How does a nanobody grip a surface where acidic side chains crowd around a few greasy ones, beside a turn of exposed backbone? That is the problem posed by this site on a bacterial protein containing a tyrosine-specific protein phosphatase domain. All structures and binding outcomes here are computational estimates, and none has been measured.

Target: MNYRKTNNKPDTVFEVENDRFFAGGYPYNPGAKDRCEVLAYLLDKGIDAFIDLTEEDELVHYEKFLPAGVTGAKRVQYIRFEIEDYSVCDKETMRKIIAKINGFLESGLKVYLHSRGGVGRTGLVIGCWLKSRGCTFDDAIKIMAEMFKETAASAYTTLPDNKIQIDFIKNYS

Starting nanobody: QVQLQESGGGLVQPGGSLRLSCAASGSISSVYLLGWYRQPPGKQREWVATISRSGIIAYADSVKGRFAISRDNAKNTVYLQMNDLKPEDTAVYYCNAFKVRRNSWGQGTQVTVSS

Here is the predicted structure of the unmutated complex.
């Protein structure tokens, strides 16, 4: 596998809305030869806002590497909404996450929504976001399956792949 | 590809009503959501209302109770009935069709609410 830094989309990243709303896995891998490869790709695509669904102590933090907006540099926004791995959040928290996504998009910002693997918690939020826009559960599942095809993980699993998360999307209103 | 054509915009006094229409044609069988966005002067395009292919409707908070979206499946046309119009509703209104990852847009129709 010949992976190139700037012009190739990482196989852990997919688009929810072309060139506006990106989603996927954790964009920093300290164990890799190029630990910032995914992060660099996303910044090159013009991502303005990162929404991190991982817990505070789950992974090595990357947000310190984001442009801070000092001395004329563009600010890249970062916000964490902790969701326990393989789990859900309450509906109030989900509404806050969706409101933040929509606020960023409506401000003209490009968004990256992620968890660790870009499958469970990421799929949970995307499914609920689609339903908030009026999609039925069945349509949200079909849409997510199609957008997830861009990733390597789509060969092995679905977006999301956990029954509790799927049931949360089904019952979200 | 999906083609979208809006109509029904115009000048109206505050408290008045307009009905926007959007005729959809082309590959519409794969469209999941049809709806309306608007772009006020000097601002970014914002979501107004959507209707799913099964008839589920969602509205932005700013228009709930005043606007009503509907569709005529036989004509592949979506409508936005806008009542109790306010100056802040002044915008170019765009019809939108959402497919997976892609949005198709109409050319827009101007709505101006002014005394």
């Amino acid at each position: 596998m010949n992976y190139r830094k700037t012009n190739n989309k990482p196989d852990t990243v997919f688009e929810v809305e072309n060139d506006r709303f990106f989603a996927g896995g954790y964009p920093y891998n300290p164990g890799a030869k190029d630990r910032c490869e995914v992060l660099a790709y996303l910044l090159d695509k013009g991502i303005d806002a990162f929404i991190d669904l991982t817990e505070e102590d789950e992974l090595v933090h990357y947000e310190k590497f984001l442009p801070a907006g000092v001395t004329g540099a563009k600010r890249v926004q970062y916000i964490r909404f902790e969701i326990e791995d393989y789990s859900v959040c309450d509906k109030e928290t989900m509404r806050k996450i969706i409101a933040k996504i929509n606020g960023f998009l409506e401000s003209g910002l490009k968004v990256y929504l992620h968890s660790r693997g870009g499958v469970g918690r990421t799929g949970l939020v995307i499914g609920c976001w689609l339903k908030s826009r009026g999609c039925t559960f069945d349509d949200a599942i079909k849409i997510m399956a199609e957008m997830f095809k861009e990733t390597a993980a789509s060969a092995y699993t679905t977006l999301p792949d956990n029954k509790i998360q799927i049931d949360f999307i089904k019952n979200y209103s | 590809q999906v083609q979208l054509q809006e109509s029904g915009g115009g000048l109206v006094q505050p408290g008045g009503s307009l009905r926007l229409s959007c005729a959809a044609s082309g590959s519409i069988s794969s469209v999941y959501l049809l709806g309306w966005y608007r772009q006020p002067p000097g601002k970014q395009r914002e979501w107004v209302a959507t209707i799913s292919r099964s008839g589920i409707i969602a509205y932005a908070d700013s228009v709930k109770g005043r606007f009503a979206i509907s569709r005529d499946n036989a004509k592949n046309t979506v409508y936005l009935q806008m009542n109790d119009l306010k100056p802040e509703d002044t915008a170019v209104y765009y019809c939108n069709a959402f497919k997976v990852r892609r949005n198709s847009w109409g050319q827009g129709t101007q709505v101006t609410v002014s005394s």

Numbering runs sequentially along each chain, not by an antibody scheme. Mutations are always in the binder, and each mutant is built on and compared with the incumbent, the best design so far.

## Phenylalanine at 32

Tyr32, in CDR1, rests against the target's Asp139 and Ile143. What happens with phenylalanine in place of Tyr32?

The mutation is predicted to be deleterious, and no reliable binding pose emerges. Only the hydroxyl is gone, which suggests that a polar tip suits the neighborhood of Asp139.

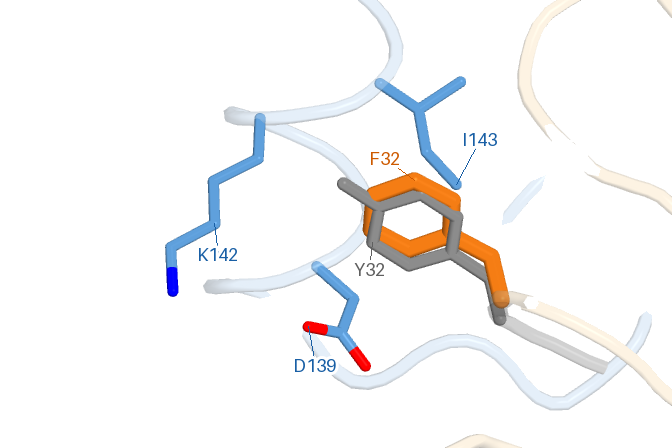
Phenylalanine in place of Tyr32 near Asp139, Lys142 and Ile143, with the old side chain gray, the new one orange and the target's residues blue. Only one of the repeated predictions is pictured each time, with dashes for its possible hydrogen bonds; a bond that most other predictions lack is treated as absent in the text.

## Histidine at 32

Can histidine in place of Tyr32 offer the target's Asp139 and Ile143 a ring that is also polar?

This too is predicted to be deleterious, leaving the pose uncertain. Polarity alone seems insufficient, and tyrosine's reach may matter as well.

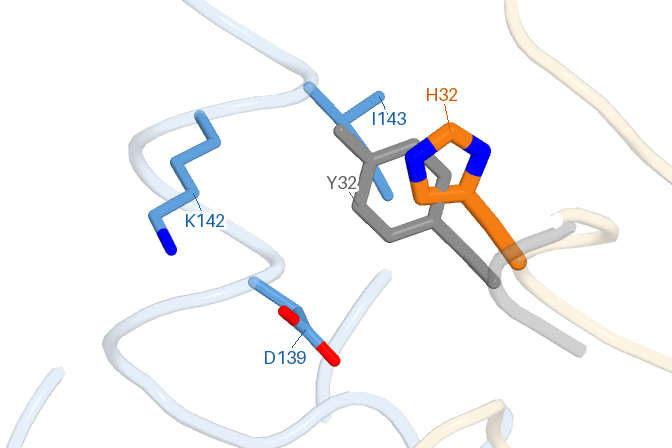
Histidine in place of Tyr32, near the target's Asp139, Lys142 and Ile143.

## Isoleucine at 50

Thr50, in CDR2, hydrogen-bonds to the backbone of the target's Arg133. How does isoleucine in place of Thr50 fare?

The predicted effect is deleterious, with no dependable pose. Isoleucine keeps the branched shape but lacks a hydroxyl, so it probably leaves that backbone without a partner.

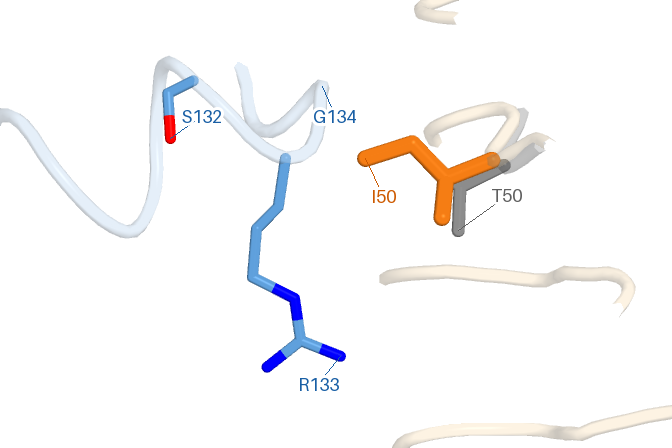
Isoleucine in place of Thr50, laid onto the earlier pose beside the target's Ser132, Arg133 and Gly134.

## Positions 98 and 100

In CDR3, Phe98 touches the target's Ile143, while Val100 nestles against Ile143, Glu146 and Met147. What comes of methionine in place of Phe98 together with tyrosine in place of Val100?

The pair is predicted to be deleterious and cannot be docked with confidence. Losing a flat ring or crowding valine's niche could each disturb the hydrophobic patch, but their effects cannot be separated.

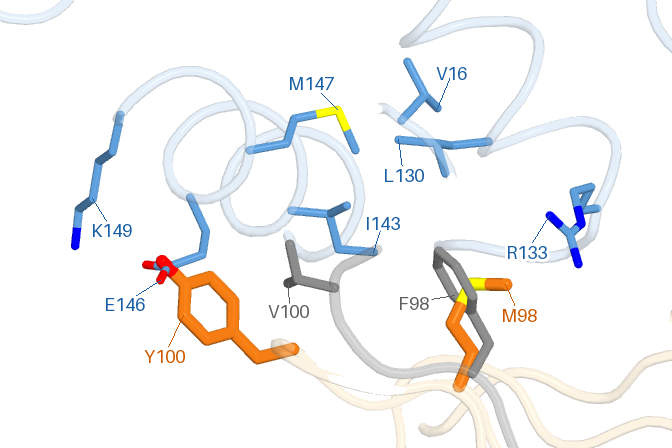
Methionine in place of Phe98 and tyrosine in place of Val100, laid onto the earlier pose near the target's Ile143, Glu146 and Met147.

## Positions 32 and 54

Tyr32 lies on the target's Asp139 and Ile143, and Ser54 in CDR2 grazes its Thr136. What about leucine in place of Tyr32 with aspartate in place of Ser54?

Again the prediction is deleterious, without a credible pose. Leucine lacks both ring and hydroxyl, and aspartate brings negative charge toward an acidic surface; either may be responsible.

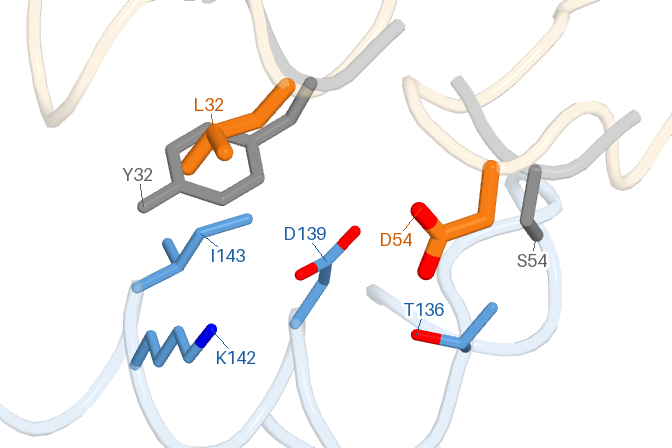
Leucine in place of Tyr32 and aspartate in place of Ser54, near the target's Thr136, Asp139 and Ile143.

## Isoleucine at 101

Arg101, in CDR3, lies against the target's Glu15, Met147 and Glu150, forming a salt bridge with the last. It also hydrogen-bonds to the backbone of Glu146 and pairs backbone to backbone with Asn18. What does isoleucine in place of Arg101 do?

It is predicted to be deleterious, and the pose becomes doubtful. A short, uncharged side chain presumably cannot serve this cluster of glutamates.

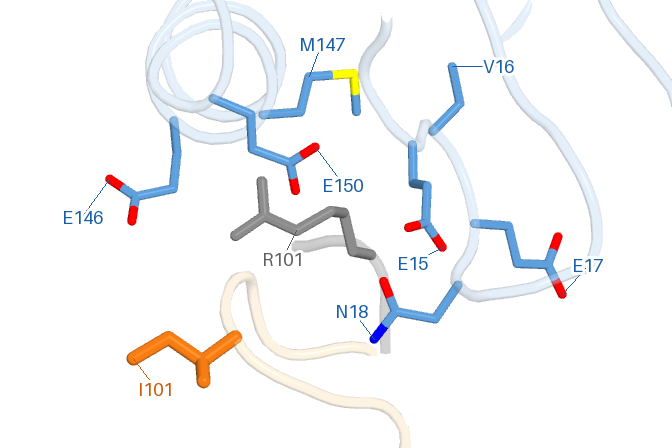
Isoleucine in place of Arg101, laid onto the earlier pose near the target's Glu15, Asn18, Glu146 and Glu150.

## Positions 56 and 98

Ile56, in CDR2, sits on the target's Gly134, and Phe98 on its Ile143. How does leucine in place of Ile56 combine with tyrosine in place of Phe98?

Together they are predicted to be beneficial, and this mutant becomes the incumbent. Leu56 reaches Thr136 as well as Gly134, and Tyr98 keeps the contact with Ile143, although the binder's Asn103 loses its hydrogen bond to the target's Glu17. Broader packing may explain the gain, but neither mutation can be credited alone.

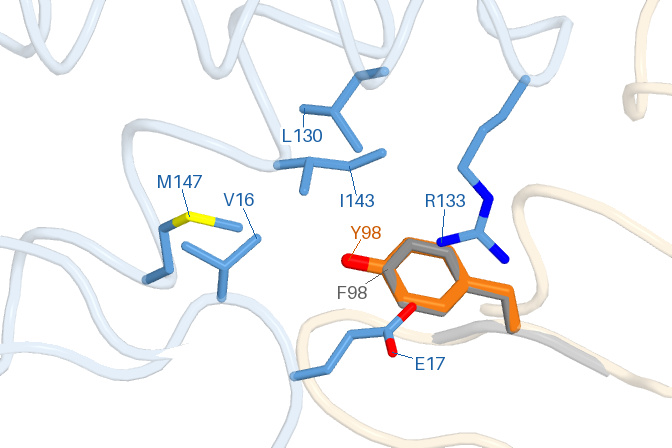
Tyrosine in place of Phe98, near the target's Val16, Glu17, Ile143 and Met147.

## Arginine at 52

Ser52, in CDR2, only brushes the target's Gly134 and Thr136. With the target's Asp139 nearby, what follows from arginine in place of Ser52?

The mutation is predicted to be strongly deleterious, and no trustworthy pose remains. There may be too little room against the target's loop, whatever the attraction of opposite charges.

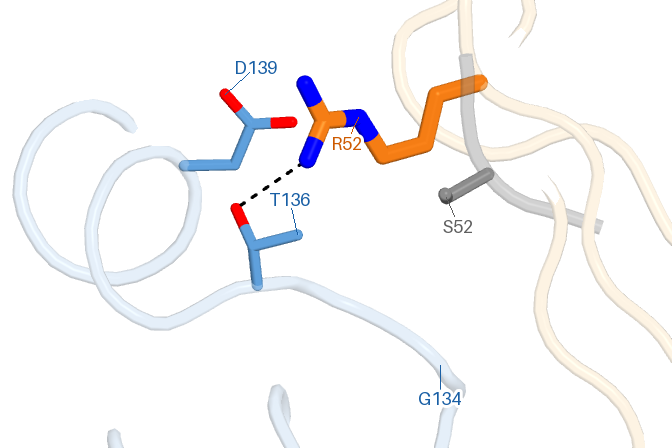
Arginine in place of Ser52, near the target's Gly134, Thr136 and Asp139.

## Phenylalanine at 50

Thr50 still hydrogen-bonds to the backbone of the target's Arg133. Does phenylalanine in place of Thr50 make a good trade?

The exchange is predicted to be deleterious, with the binding mode unresolved. Like isoleucine, phenylalanine adds bulk and removes the hydroxyl, which points to a need for something small and polar.

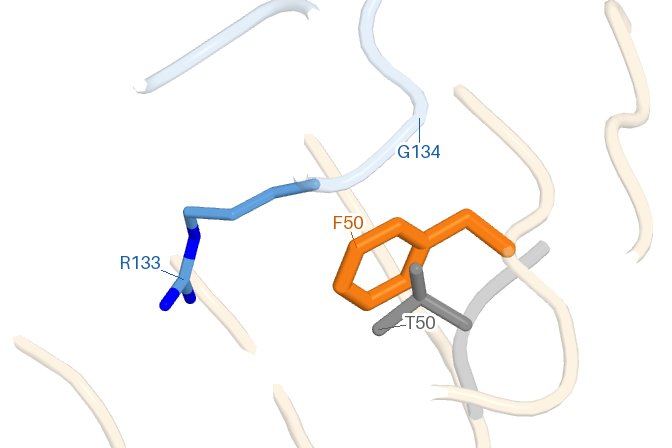
Phenylalanine in place of Thr50, beside the target's Arg133 and Gly134.

## Positions 33 and 103

Leu33, in CDR1, presses on the target's Arg133 and Cys135, while Asn103 in CDR3 now just skims its Glu17. What results from isoleucine in place of Leu33 and histidine in place of Asn103?

A strongly deleterious effect is predicted, with no convincing pose. Branching nearer the backbone could spoil the fit at 33, but the histidine may equally be at fault.

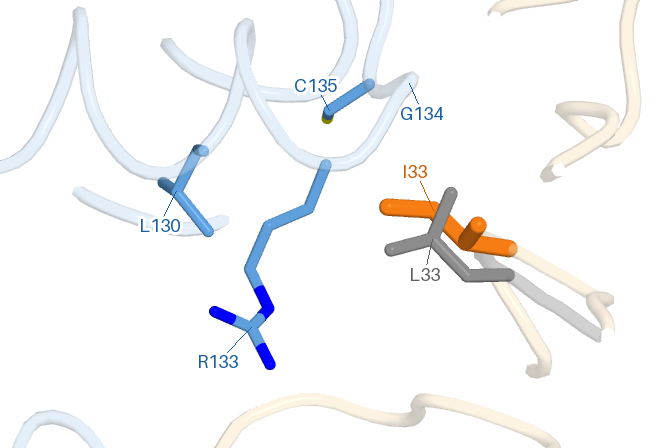
Isoleucine in place of Leu33, near the target's Leu130, Arg133, Gly134 and Cys135.

## Positions 98 and 101

Tyr98 covers the target's Ile143, and Arg101 engages its Glu15, Asn18, Glu146, Met147 and Glu150. What happens with aspartate in place of Tyr98 and tryptophan in place of Arg101?

This mutant is predicted to be strongly deleterious, and its placement is unreliable. It puts a carboxylate by a hydrophobic patch and removes a positive charge from among glutamates, so both mutations plausibly contribute.

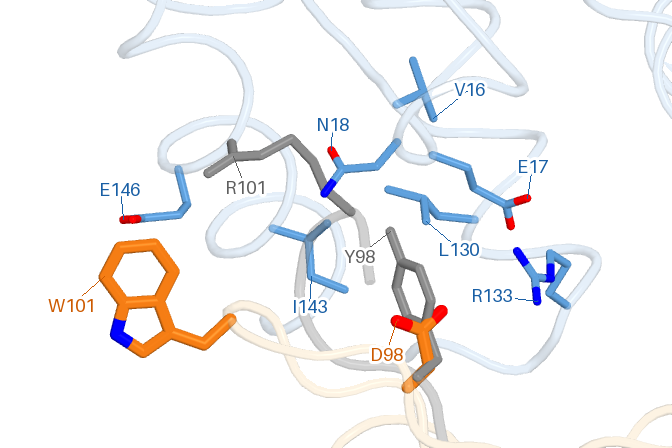
Aspartate in place of Tyr98 and tryptophan in place of Arg101, laid onto the earlier pose near the target's Glu17, Asn18, Ile143 and Glu146.

## Alanine at 57

Ile57, in CDR2, has no lasting contact with the target. Does alanine in place of Ile57 matter?

It is predicted to be beneficial and joins the incumbent. Ala57 makes no steady contact either, so the contacts do not explain the gain.

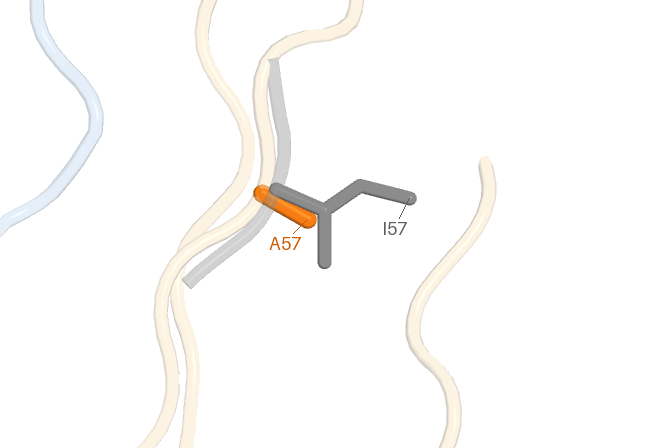
Alanine in place of Ile57, with no target residue close enough to draw.

## Leucine at 58

Ala58, in CDR2, lies against the target's Arg133. What is the effect of leucine in place of Ala58?

The prediction is deleterious. Leu58 meets Gly134 instead, and the framework residues Gln44, Glu46 and Trp47 lose their contacts with the target's Gly108, Glu106 and Arg133, respectively. The larger side chain may wedge this edge of the interface apart.

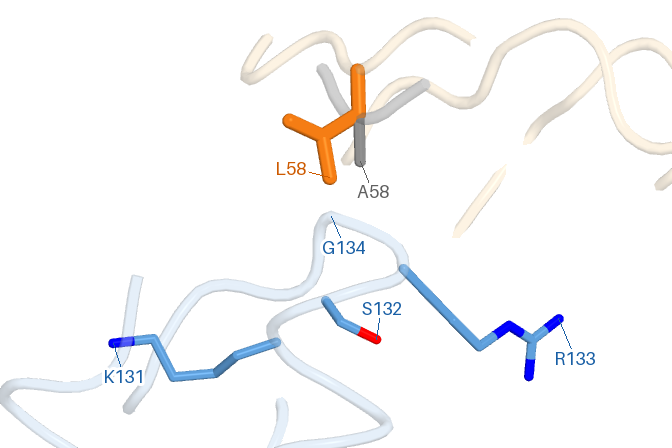
Leucine in place of Ala58, near the target's Ser132, Arg133 and Gly134.

## Glycine at 101

In the incumbent, Arg101 touches the target's Glu15, Asn18 and Met147 and hydrogen-bonds to the backbones of Asn18 and Glu146. How does glycine in place of Arg101 compare?

It is predicted to be deleterious. Gly101 retains only a faint contact with Asn18, and the binder's Glu46 parts from the target's Glu106. As with isoleucine, the loss of arginine's reach and charge is the likely cause.

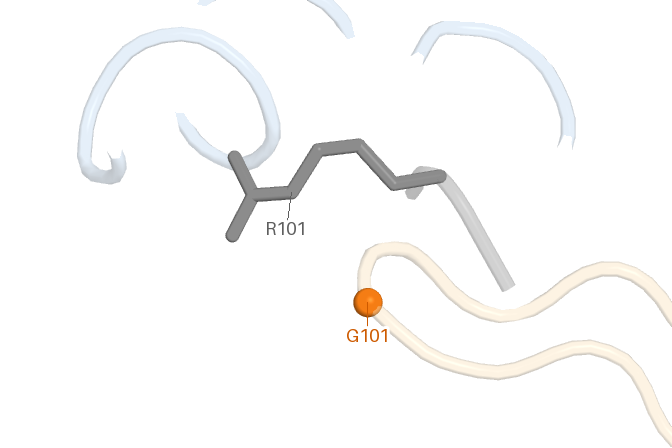
Glycine in place of Arg101, with the old binder laid onto the new pose and no target residue close enough to draw.

## Glycine at 58

Ala58 rests its methyl group near the target's Arg133. What does glycine in place of Ala58 bring?

The mutation is predicted to be strongly beneficial and is kept. Gly58 lightly touches Ser132, Arg133 and Gly134, and the binder's Arg101 regains contact with the target's Glu150. Given the leucine result, removing bulk here probably lets the whole binder settle more snugly.

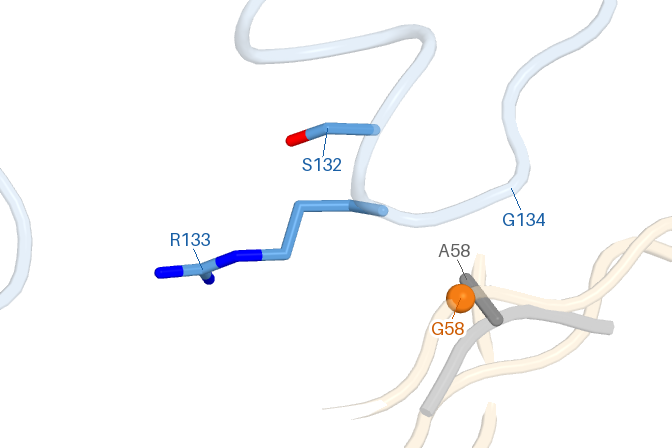
Glycine in place of Ala58, near the target's Ser132, Arg133 and Gly134.

## What the target wants

The best design carries Leu56, Ala57, Gly58 and Tyr98. It has a confidently modelled interface and is predicted to bind far better than the starting nanobody.

Final nanobody: QVQLQESGGGLVQPGGSLRLSCAASGSISSVYLLGWYRQPPGKQREWVATISRSGLAGYADSVKGRFAISRDNAKNTVYLQMNDLKPEDTAVYYCNAYKVRRNSWGQGTQVTVSS

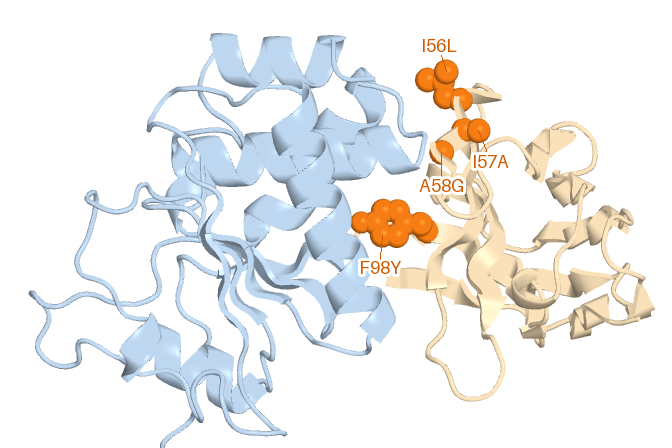
The final complex, with the target pale blue, the binder pale orange and the side chains that differ from the start as orange spheres.

Along the target's Arg133 to Thr136, the predictions favor a close fit. The binder's small, polar Thr50 and Ser52 hydrogen-bond to exposed backbone, Tyr37 hydrogen-bonds to Arg133, and Leu33, Trp47 and Leu56 supply packing. Glycine is preferred at 58 and, for unclear reasons, alanine at 57.

Around the target's Ile143, they favor tyrosine at 32, with an aromatic ring at 98 and compact valine at 100, though those two were never varied alone. In the final model, Tyr98 also hydrogen-bonds to the backbone of the target's Val16. Among the glutamates, they favor long, positive Arg101, which forms a salt bridge with Glu150.

They disfavor added bulk at 50, 52 and 58 and the replacement of Tyr32 or Arg101. Aspartate at 54 or 98 is also suspect, though each appeared only alongside another mutation.